# Side-chain preferences of a nanobody modelled against nucleoside 2-deoxyribosyltransferase

The target was nucleoside 2-deoxyribosyltransferase, with the sequence: MSLLRPKKIYLAGGIHGLSEVQASEWRSYAAMMLMRHGMEVIDPLRGRRAADGYYNGASYNPAEIVLRDKNDILTSDAVLAEYTDPHRNYAGTSMEILFAYEHMKPVVVWSQYADSYWIRYHATIILPTLDDCIKFLANFW

The starting binder was a 115-residue nanobody (VHH): QVQLQESGGGLVQAGGSLRLSCAASGSTFSNQLVTWYRQAPGKQREWVATMNPSGRTAYASSVEGRFTLSRDNAKNTVYLQMNSLKPEDTAVYYCNLYIGRLQYWGQGTQVTVSS

Predicted structure:
């Protein structure tokens, strides 16, 4: 009998310039809910510390962050991408969506506002609430 | 060539019901991810319901408890039973079949719910 392993979901989304609450609270909730469905998460915030309550990428070597994040995506089974704030810069998240697509990873985008042709093309689905994203992922396989 | 054909749309009063059908040719619905979407004029296409390869279903919060997705493998058709319809359900409904990396879309069927 083959052993089935839990599916791993990479939690992409805004980080730079966000408060610890803005970046981590939804990821903690998503991790809890996905794990209740028998999945695992890969959280890019693991091992990172907020300075004065905010994440600041200026103190990190970009290669170290980007290479780890790319490897995390490569080892995942799908990406959940937070894209909820129409005024936030999602350059990194957008590049991760493209990278996941190019490596045959399903991408679920959490957004009410993502209308970009590029995001619509590369996303498996765009859903307005985090709970709908979790329900879709839990039922994908 | 995979092709999908939706049918069953129409005009219905609020509180009414409709059953949409999506028939496939060139592939089967069994063991495939099948999704219904809808799109109202001027809005983004939104998820309605998905049946996974094993036949399990999941629903958007806005339709859960009112809509039921089912499959008839002998007819190679999936159905979306829509009960307790509201004016907010007015949209073009699209069937989607996900195979590998590819998505296949039907032409859509119009549902209009009057008050």
């Amino acid at each position: 009998m083959s052993l089935l392993r839990p599916k791993k979901i990479y939690l992409a989304g805004g980080i730079h310039g966000l408060s610890e609450v803005q970046a981590s609270e939804w990821r903690s909730y998503a991790a809890m809910m996905l794990m209740r469905h028998g999945m695992e998460v890969i959280d890019p915030l693991r091992g990172r510390r907020a300075a004065d309550g905010y994440y600041n990428g200026a103190s990190y070597n970009p290669a170290e962050i980007v290479l780890r994040d790319k490897n995390d995506i490569l080892t995942s089974d799908a990406v959940l991408a937070e894209y909820t704030d129409p005024h936030r810069n999602y350059a990194g998240t957008s590049m991760e969506i493209l990278f996941a697509y190019e490596h045959m990873k399903p991408v679920v985008v959490w957004s009410q506002y993502a209308d970009s042709y590029w995001i619509r093309y590369h996303a498996t689905i765009i859903l307005p609430t985090l709970d709908d994203c979790i329900k879709f992922l839990a039922n994908f396989w | 060539q995979v092709q999908l054909q939706e049918s069953g749309g129409g005009l219905v009063q609020a509180g009414g019901s409709l059953r949409l059908s999506c028939a496939a040719s060139g592939s089967t619905f069994s063991n495939q991810l099948v999704t219904w979407y809808r799109q109202a004029p001027g809005k983004q296409r939104e998820w309605v319901a998905t049946m996974n390869p094993s036949g399990r279903t999941a629903y958007a919060s806005s339709v859960e408890g009112r809509f039921t997705l089912s499959r008839d493998n002998a007819k190679n058709t999936v159905y979306l039973q829509m009960n307790s319809l509201k004016p907010e359900d007015t949209a073009v409904y699209y069937c989607n079949l996900y195979i590998g990396r590819l998505q296949y879309w039907g032409q859509g069927t119009q549902v209009t719910v009057s008050s």

Residues were numbered sequentially along each chain, without an antibody numbering scheme. The site lay mainly near the target's C-terminus, spanning a strand (Ile125, Leu127), a helix (Asp132, Lys135, Phe136, Asn139) and neighbouring loops (Met104, Thr124, Phe140). The nanobody's framework residues Tyr37 and Trp47 covered the strand, its CDR2 met the helix, and its CDR1 and CDR3 reached the loops. Nothing was measured in the laboratory: all structures were predicted, and each effect was judged from the computed interface.

## 1. Tyr98→Phe

The predicted effect of Tyr98→Phe in CDR3 was negative. The tyrosine had rested against target Thr124 and Phe140, and without its hydroxyl the nanobody could not be placed reliably. No hydrogen bond had been assigned to that group, so the contacts did not explain the loss. Tyr98 was retained.

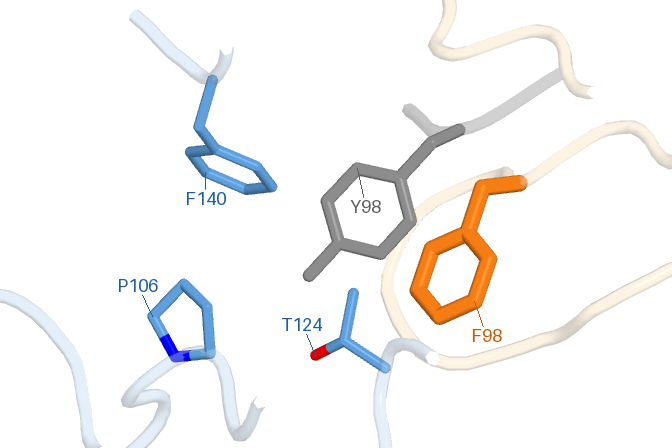
Tyr98→Phe, with the old side chain in gray, the new one in orange, and target Pro106, Thr124 and Phe140 in blue. In every panel, a dashed line is a polar contact in that particular model; a bond that most other predictions lack is treated as absent in the text.

## 2. Thr57→Ile

Thr57→Ile in CDR2 was predicted to be harmless, though it brought no gain. Both side chains only grazed target Asn139, which suggested that the position was too peripheral for extra hydrophobic surface to matter. The starting sequence remained the best design so far.

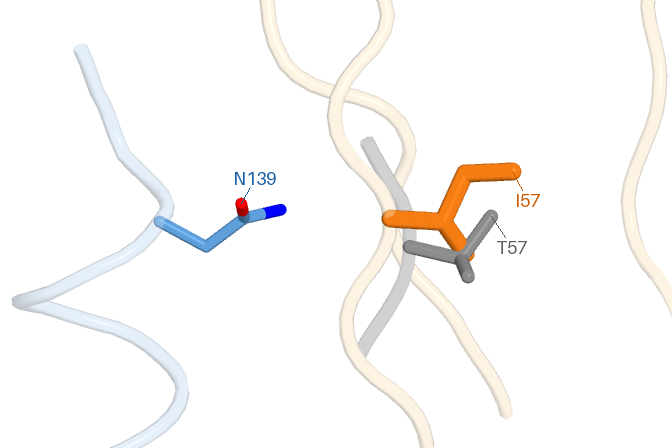
Thr57→Ile beside target Asn139.

## 3. Arg101→Ala

With Arg101→Ala in CDR3, the modelled interaction got weaker. The arginine had lain against target Met104, whereas the alanine variant had no dependable placement. Arginine's long hydrocarbon stem can cover a methionine in a way that a methyl group cannot, a plausible reason for the loss. The mutation was dropped.

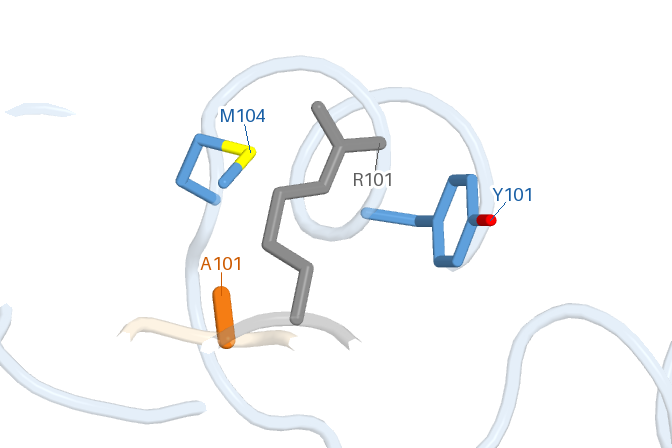
Arg101→Ala with target Tyr101 and Met104.

## 4. Ala58→His + Tyr98→Phe

Together, Ala58→His + Tyr98→Phe were computed to be neutral and were not carried forward. In CDR2, His58 met target Lys135 and Phe136, where alanine had met Asn139. Phe98 kept target Thr124 but exchanged Phe140 for Ala123.

The nanobody shifted, bringing its Asn52 and Pro53 against target Phe140 and its Arg45 near the similarly charged target Arg120. Its Tyr37 and Trp47 lost target Ile125 and Phe136, respectively, and Asn52 lost its hydrogen bond to the target Asn139 side chain. Since Phe98 alone had been unfavorable, histidine may have compensated for it.

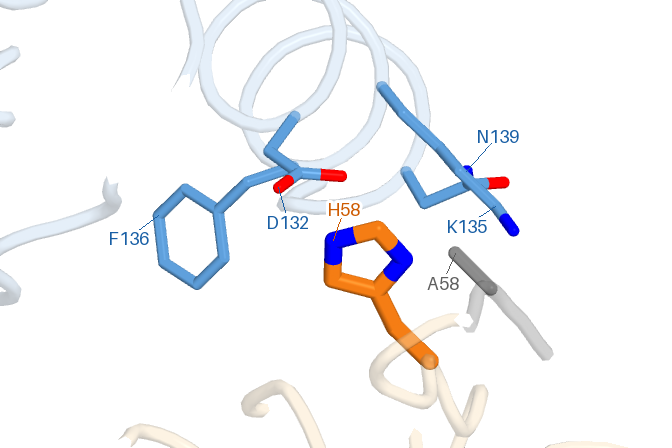
Ala58→His among target Asp132, Lys135, Phe136 and Asn139.

## 5. Asn52→Lys + Arg101→Thr

Asn52→Lys + Arg101→Thr had a strongly negative predicted effect and was discarded. Asn52 in CDR2 had hydrogen-bonded to the backbone and side chain of target Asn139, while Arg101 had covered target Met104. No trustworthy complex emerged for the variant. Lysine cannot reproduce an amide's compact donor and acceptor pairing, and threonine lacks arginine's reach, so either mutation could have been responsible.

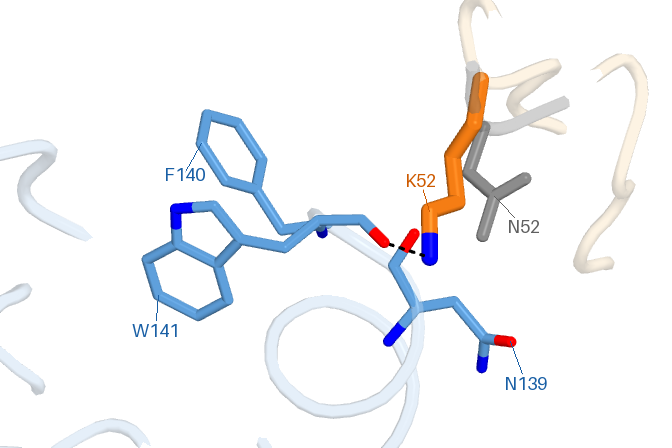
Asn52→Lys near target Asn139, Phe140 and Trp141.

## 6. Gln103→His

Gln103→His in CDR3 made the modelled interaction much stronger, and this variant became the best design so far. Glutamine had hydrogen-bonded to the target backbone at Thr124; histidine did so at Ala123.

Elsewhere, binder Pro53 settled against target Phe140, binder Arg56 leaned on target Asn139, and the backbone of binder Arg101 gained a hydrogen bond to target Tyr101. Meanwhile, binder Leu33 left target Phe140, and binder Tyr37 and Trp47 left target Ile125. The more rigid imidazole may have favored a better seating of the loops, spreading the benefit across the interface.

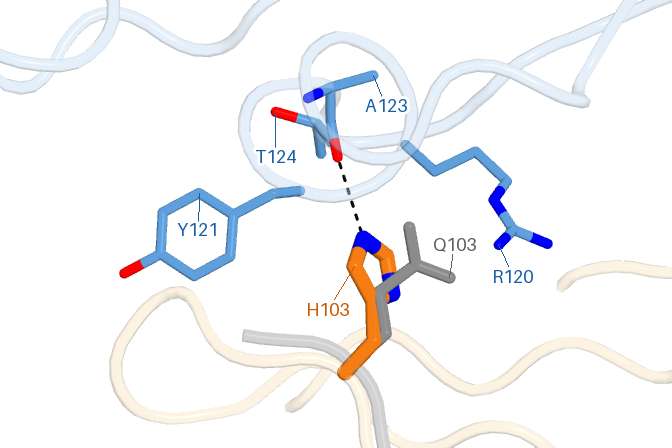
Gln103→His with target Arg120, Tyr121, Ala123 and Thr124, the old binder superposed on the new pose.

## 7. Arg101→Val

Arg101→Val was computed to be highly unfavorable and was rejected. By this round, the arginine lay against target Tyr101 and Met104 and formed hydrogen bonds with that tyrosine. The valine variant could not be positioned with any certainty. Hydrophobicity alone appeared insufficient, perhaps because a short, β-branched side chain could not span these target residues.

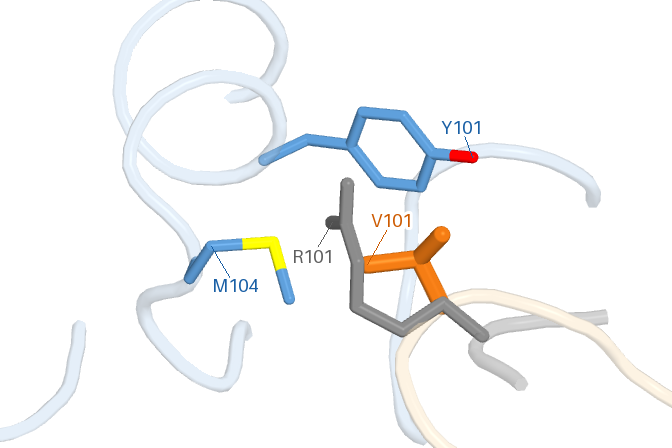
Arg101→Val alongside target Tyr101 and Met104.

## 8. Arg101→Phe

Arg101→Phe left the modelled interaction essentially unchanged, and arginine stayed. Phenylalanine preserved the packing against target Tyr101 and Met104, kept the hydrogen bond made by its own backbone, and also reached target Lys105. The bond to the target's backbone was lost. This suggested that reach and packing surface mattered more here than positive charge.

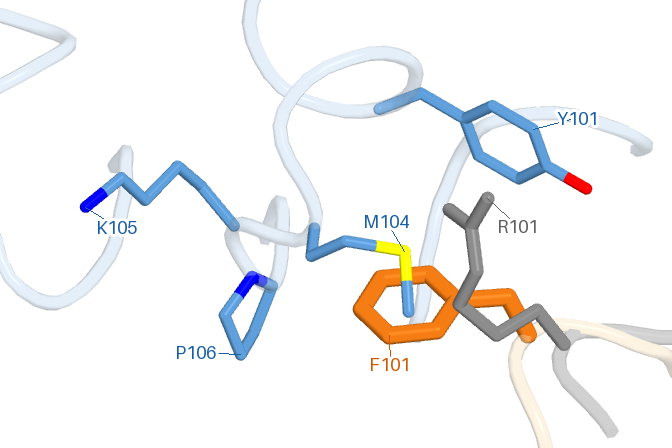
Arg101→Phe with target Tyr101, Met104, Lys105 and Pro106.

## 9. Ser54→Pro + Arg101→Gln

Ser54→Pro + Arg101→Gln was predicted to be helpful, and both mutations joined His103 in the best design so far. In CDR2, serine's hydrogen bond to the target Asn139 backbone gave way to proline packing against target Phe140 and Trp141. Gln101 reproduced arginine's contacts with target Tyr101 and Met104, without the charge. Proline rings often sit well against aromatic side chains, but neither mutation was tested alone, so the gain belonged to the pair.

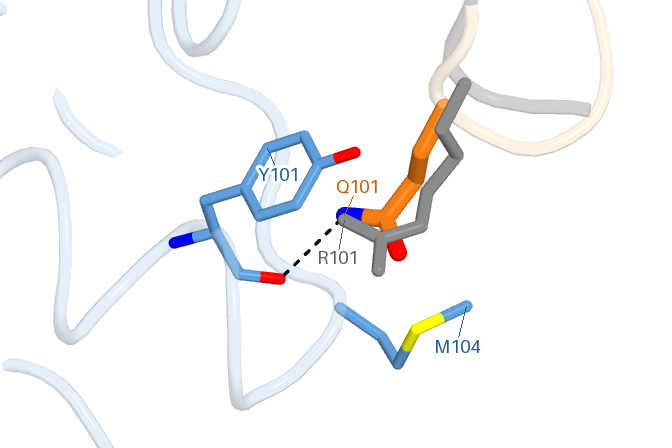
Arg101→Gln beside target Tyr101 and Met104.

## 10. Tyr98→Trp + Gln101→Trp

The modelled interaction became far weaker with Tyr98→Trp + Gln101→Trp, and neither was kept. Tyr98 had contacted target Thr124, and Gln101 had engaged target Tyr101 and Met104; the variant yielded no convincing arrangement. Two bulky indoles may have overcrowded CDR3, although their separate effects remained unknown.

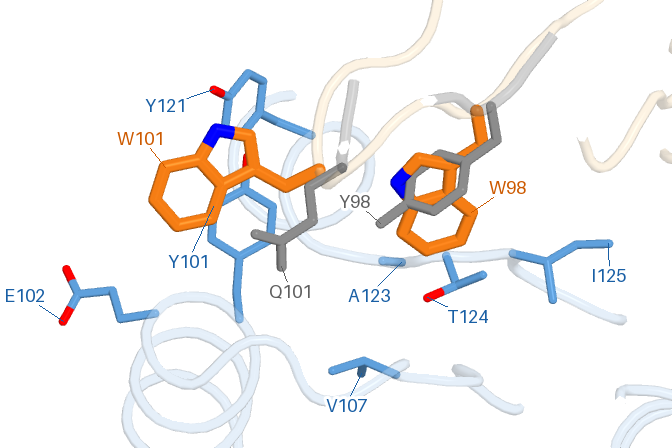
Tyr98→Trp + Gln101→Trp overlaid on the earlier design's pose, with target residues including Tyr101, Tyr121, Ala123 and Thr124.

## 11. Thr50→Asp

Thr50→Asp in CDR2 was expected to hurt and was set aside. Threonine had sat against target Ile125 and Phe136. The variant adopted a different pose, in which Asp50 formed a salt bridge with target Arg36, outside the original site. Burying a carboxylate against hydrophobic residues is costly, which probably disfavored the earlier arrangement.

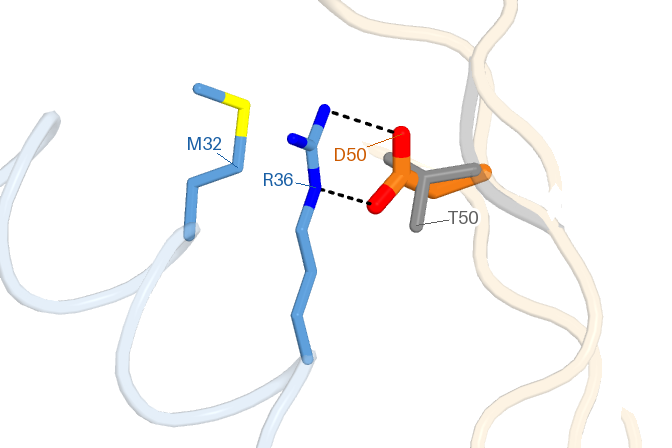
Thr50→Asp with target Met32 and Arg36, the old binder superposed on the new pose.

## 12. Ala58→Leu

For Ala58→Leu, the predicted effect was positive, and the mutation was carried forward. Alanine had only brushed target Lys135, whereas leucine rested against both Lys135 and Phe136. It likely filled space beside the lysine's hydrocarbon stem and the aromatic ring. Histidine had reached the same residues in round 4, consistent with room for a larger side chain.

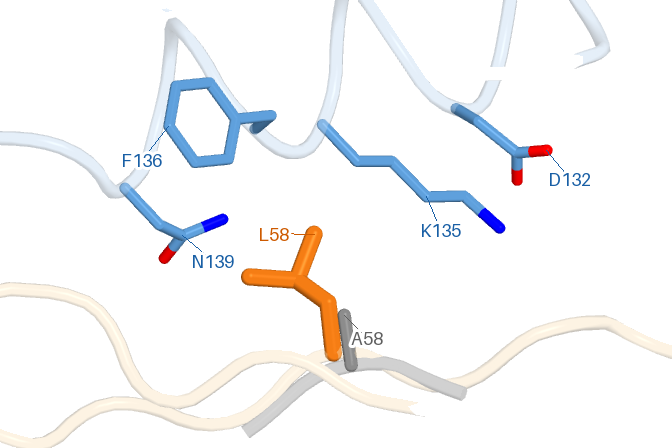
Ala58→Leu among target Asp132, Lys135, Phe136 and Asn139.

## 13. Arg56→Asp + Tyr98→Ser

Arg56→Asp + Tyr98→Ser was computed to be unfavorable and was not adopted. Arg56 in CDR2 had leaned on target Asn139 and hydrogen-bonded to the target backbone at Asn139 and Trp141. Aspartate, shorter and unable to donate such bonds, scarcely reached Asn139. Ser98 lost tyrosine's contact with target Thr124, and binder Pro54 parted from target Trp141. Either mutation could have contributed.

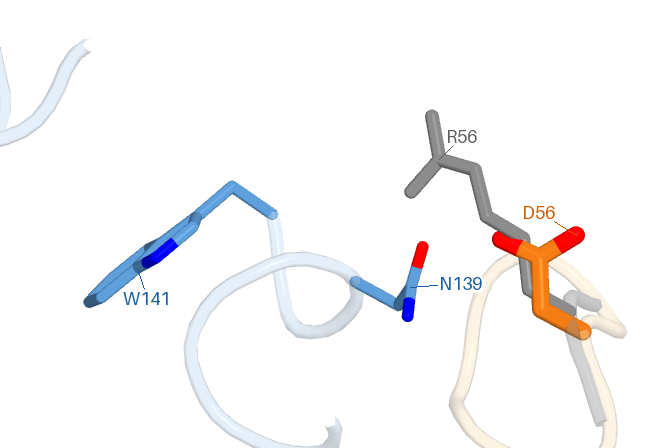
Arg56→Asp near target Asn139 and Trp141.

## 14. Tyr98→Ser

On its own, Tyr98→Ser weakened the modelled interaction, so tyrosine was kept. Serine made no persistent contact where the ring had met target Thr124, and binder Leu102 lost its packing against target Tyr121. The ring may therefore have helped to support CDR3. This mutation sufficed for a loss like that of round 13, leaving the cost of Asp56 unresolved.

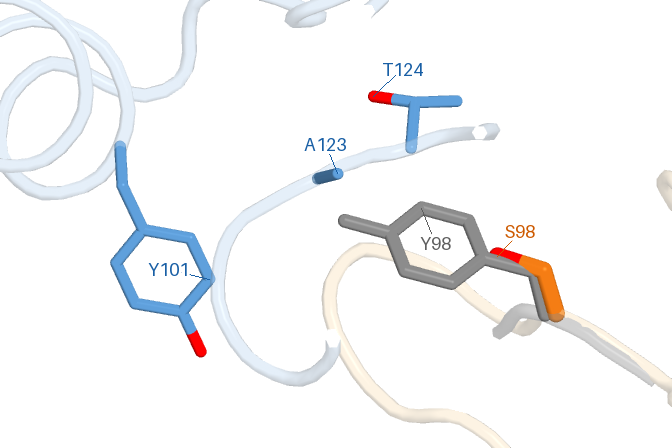
Tyr98→Ser with target Tyr101, Ala123 and Thr124.

## 15. Thr35→Tyr

Thr35→Tyr in CDR1 had a negative predicted effect and was dropped. Threonine had hardly reached target Ile125; tyrosine lay against it and hydrogen-bonded to the target Thr124 backbone, while binder Leu33 regained target Phe140. However, binder Trp47 lost target Pro128, and binder Thr50 lost target Ile125. The large ring seemed to gain its contacts at the expense of more useful ones nearby.

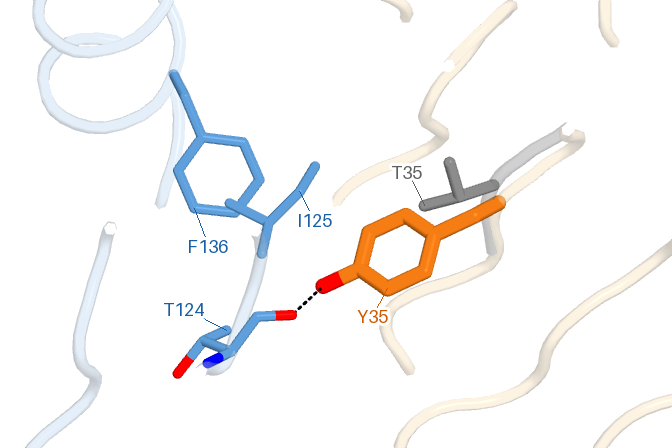
Thr35→Tyr with target Thr124, Ile125 and Phe136.

## 16. Pro54→Asn

Pro54→Asn was predicted to be harmless but no improvement, and proline stayed. Packing against target Phe140 and Trp141 was replaced by hydrogen bonds to the target backbone at Asn139 and Trp141, while binder Arg56 lost its own bond to Trp141. These changes apparently balanced, suggesting that this loop could be engaged through either its rings or its backbone.

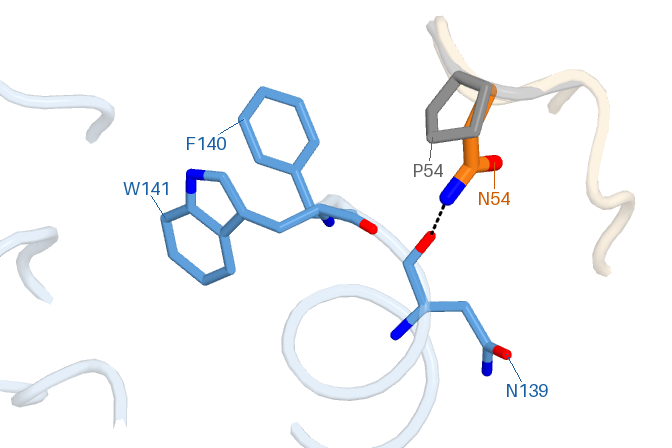
Pro54→Asn beside target Asn139, Phe140 and Trp141.

## The resulting design and the target's preferences

The best design overall carried Ser54→Pro + Ala58→Leu + Arg101→Gln + Gln103→His: QVQLQESGGGLVQAGGSLRLSCAASGSTFSNQLVTWYRQAPGKQREWVATMNPPGRTLYASSVEGRFTLSRDNAKNTVYLQMNSLKPEDTAVYYCNLYIGQLHYWGQGTQVTVSS

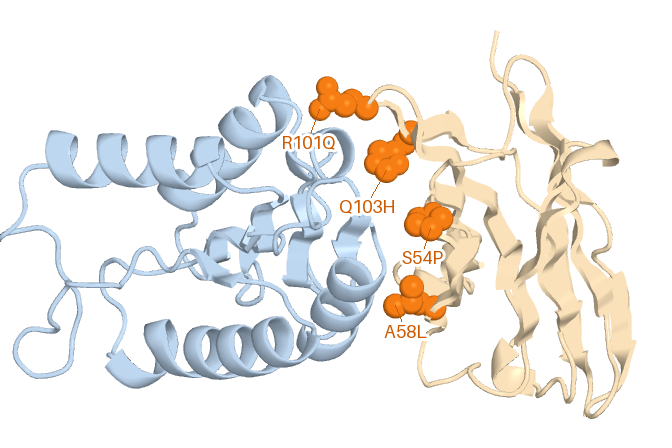
The whole final complex, with the target in pale blue, the binder in pale orange, and side chains that differ from the start as orange spheres.

Its interface was predicted with confidence, and its modelled interaction was much stronger than that of the starting design. Binder Trp47 covered target Leu127, Pro128 and Asp132, with CDR2 and CDR3 supplying most of the remaining contacts.

In CDR3, the predictions favored histidine at 103, bonded to the target Ala123 backbone, which gave the clearest gain from a single mutation. They also favored tyrosine at 98 against target Thr124. Binder position 101 appeared to need enough reach to cover target Tyr101 and Met104, which arginine, phenylalanine and glutamine all offered.

In CDR2, the predictions favored leucine at 58 against target Lys135 and Phe136, and uncharged threonine at 50 against target Ile125 and Phe136. Binder Asn52, Pro53 and Arg56 engaged the target's last residues, although their individual importance was not isolated. Position 54 accepted proline or asparagine, and position 57 threonine or isoleucine.

The predictions disfavored alanine or valine at binder position 101, serine or an unaccompanied phenylalanine substitution at 98, a carboxylate at 50 and a bulky tyrosine at 35. They also disfavored paired tryptophans at 98 and 101, and Lys52 combined with Thr101. Overall, they favored side chains that fitted the target's hydrophobic patches and accessible backbone without crowding their neighbours.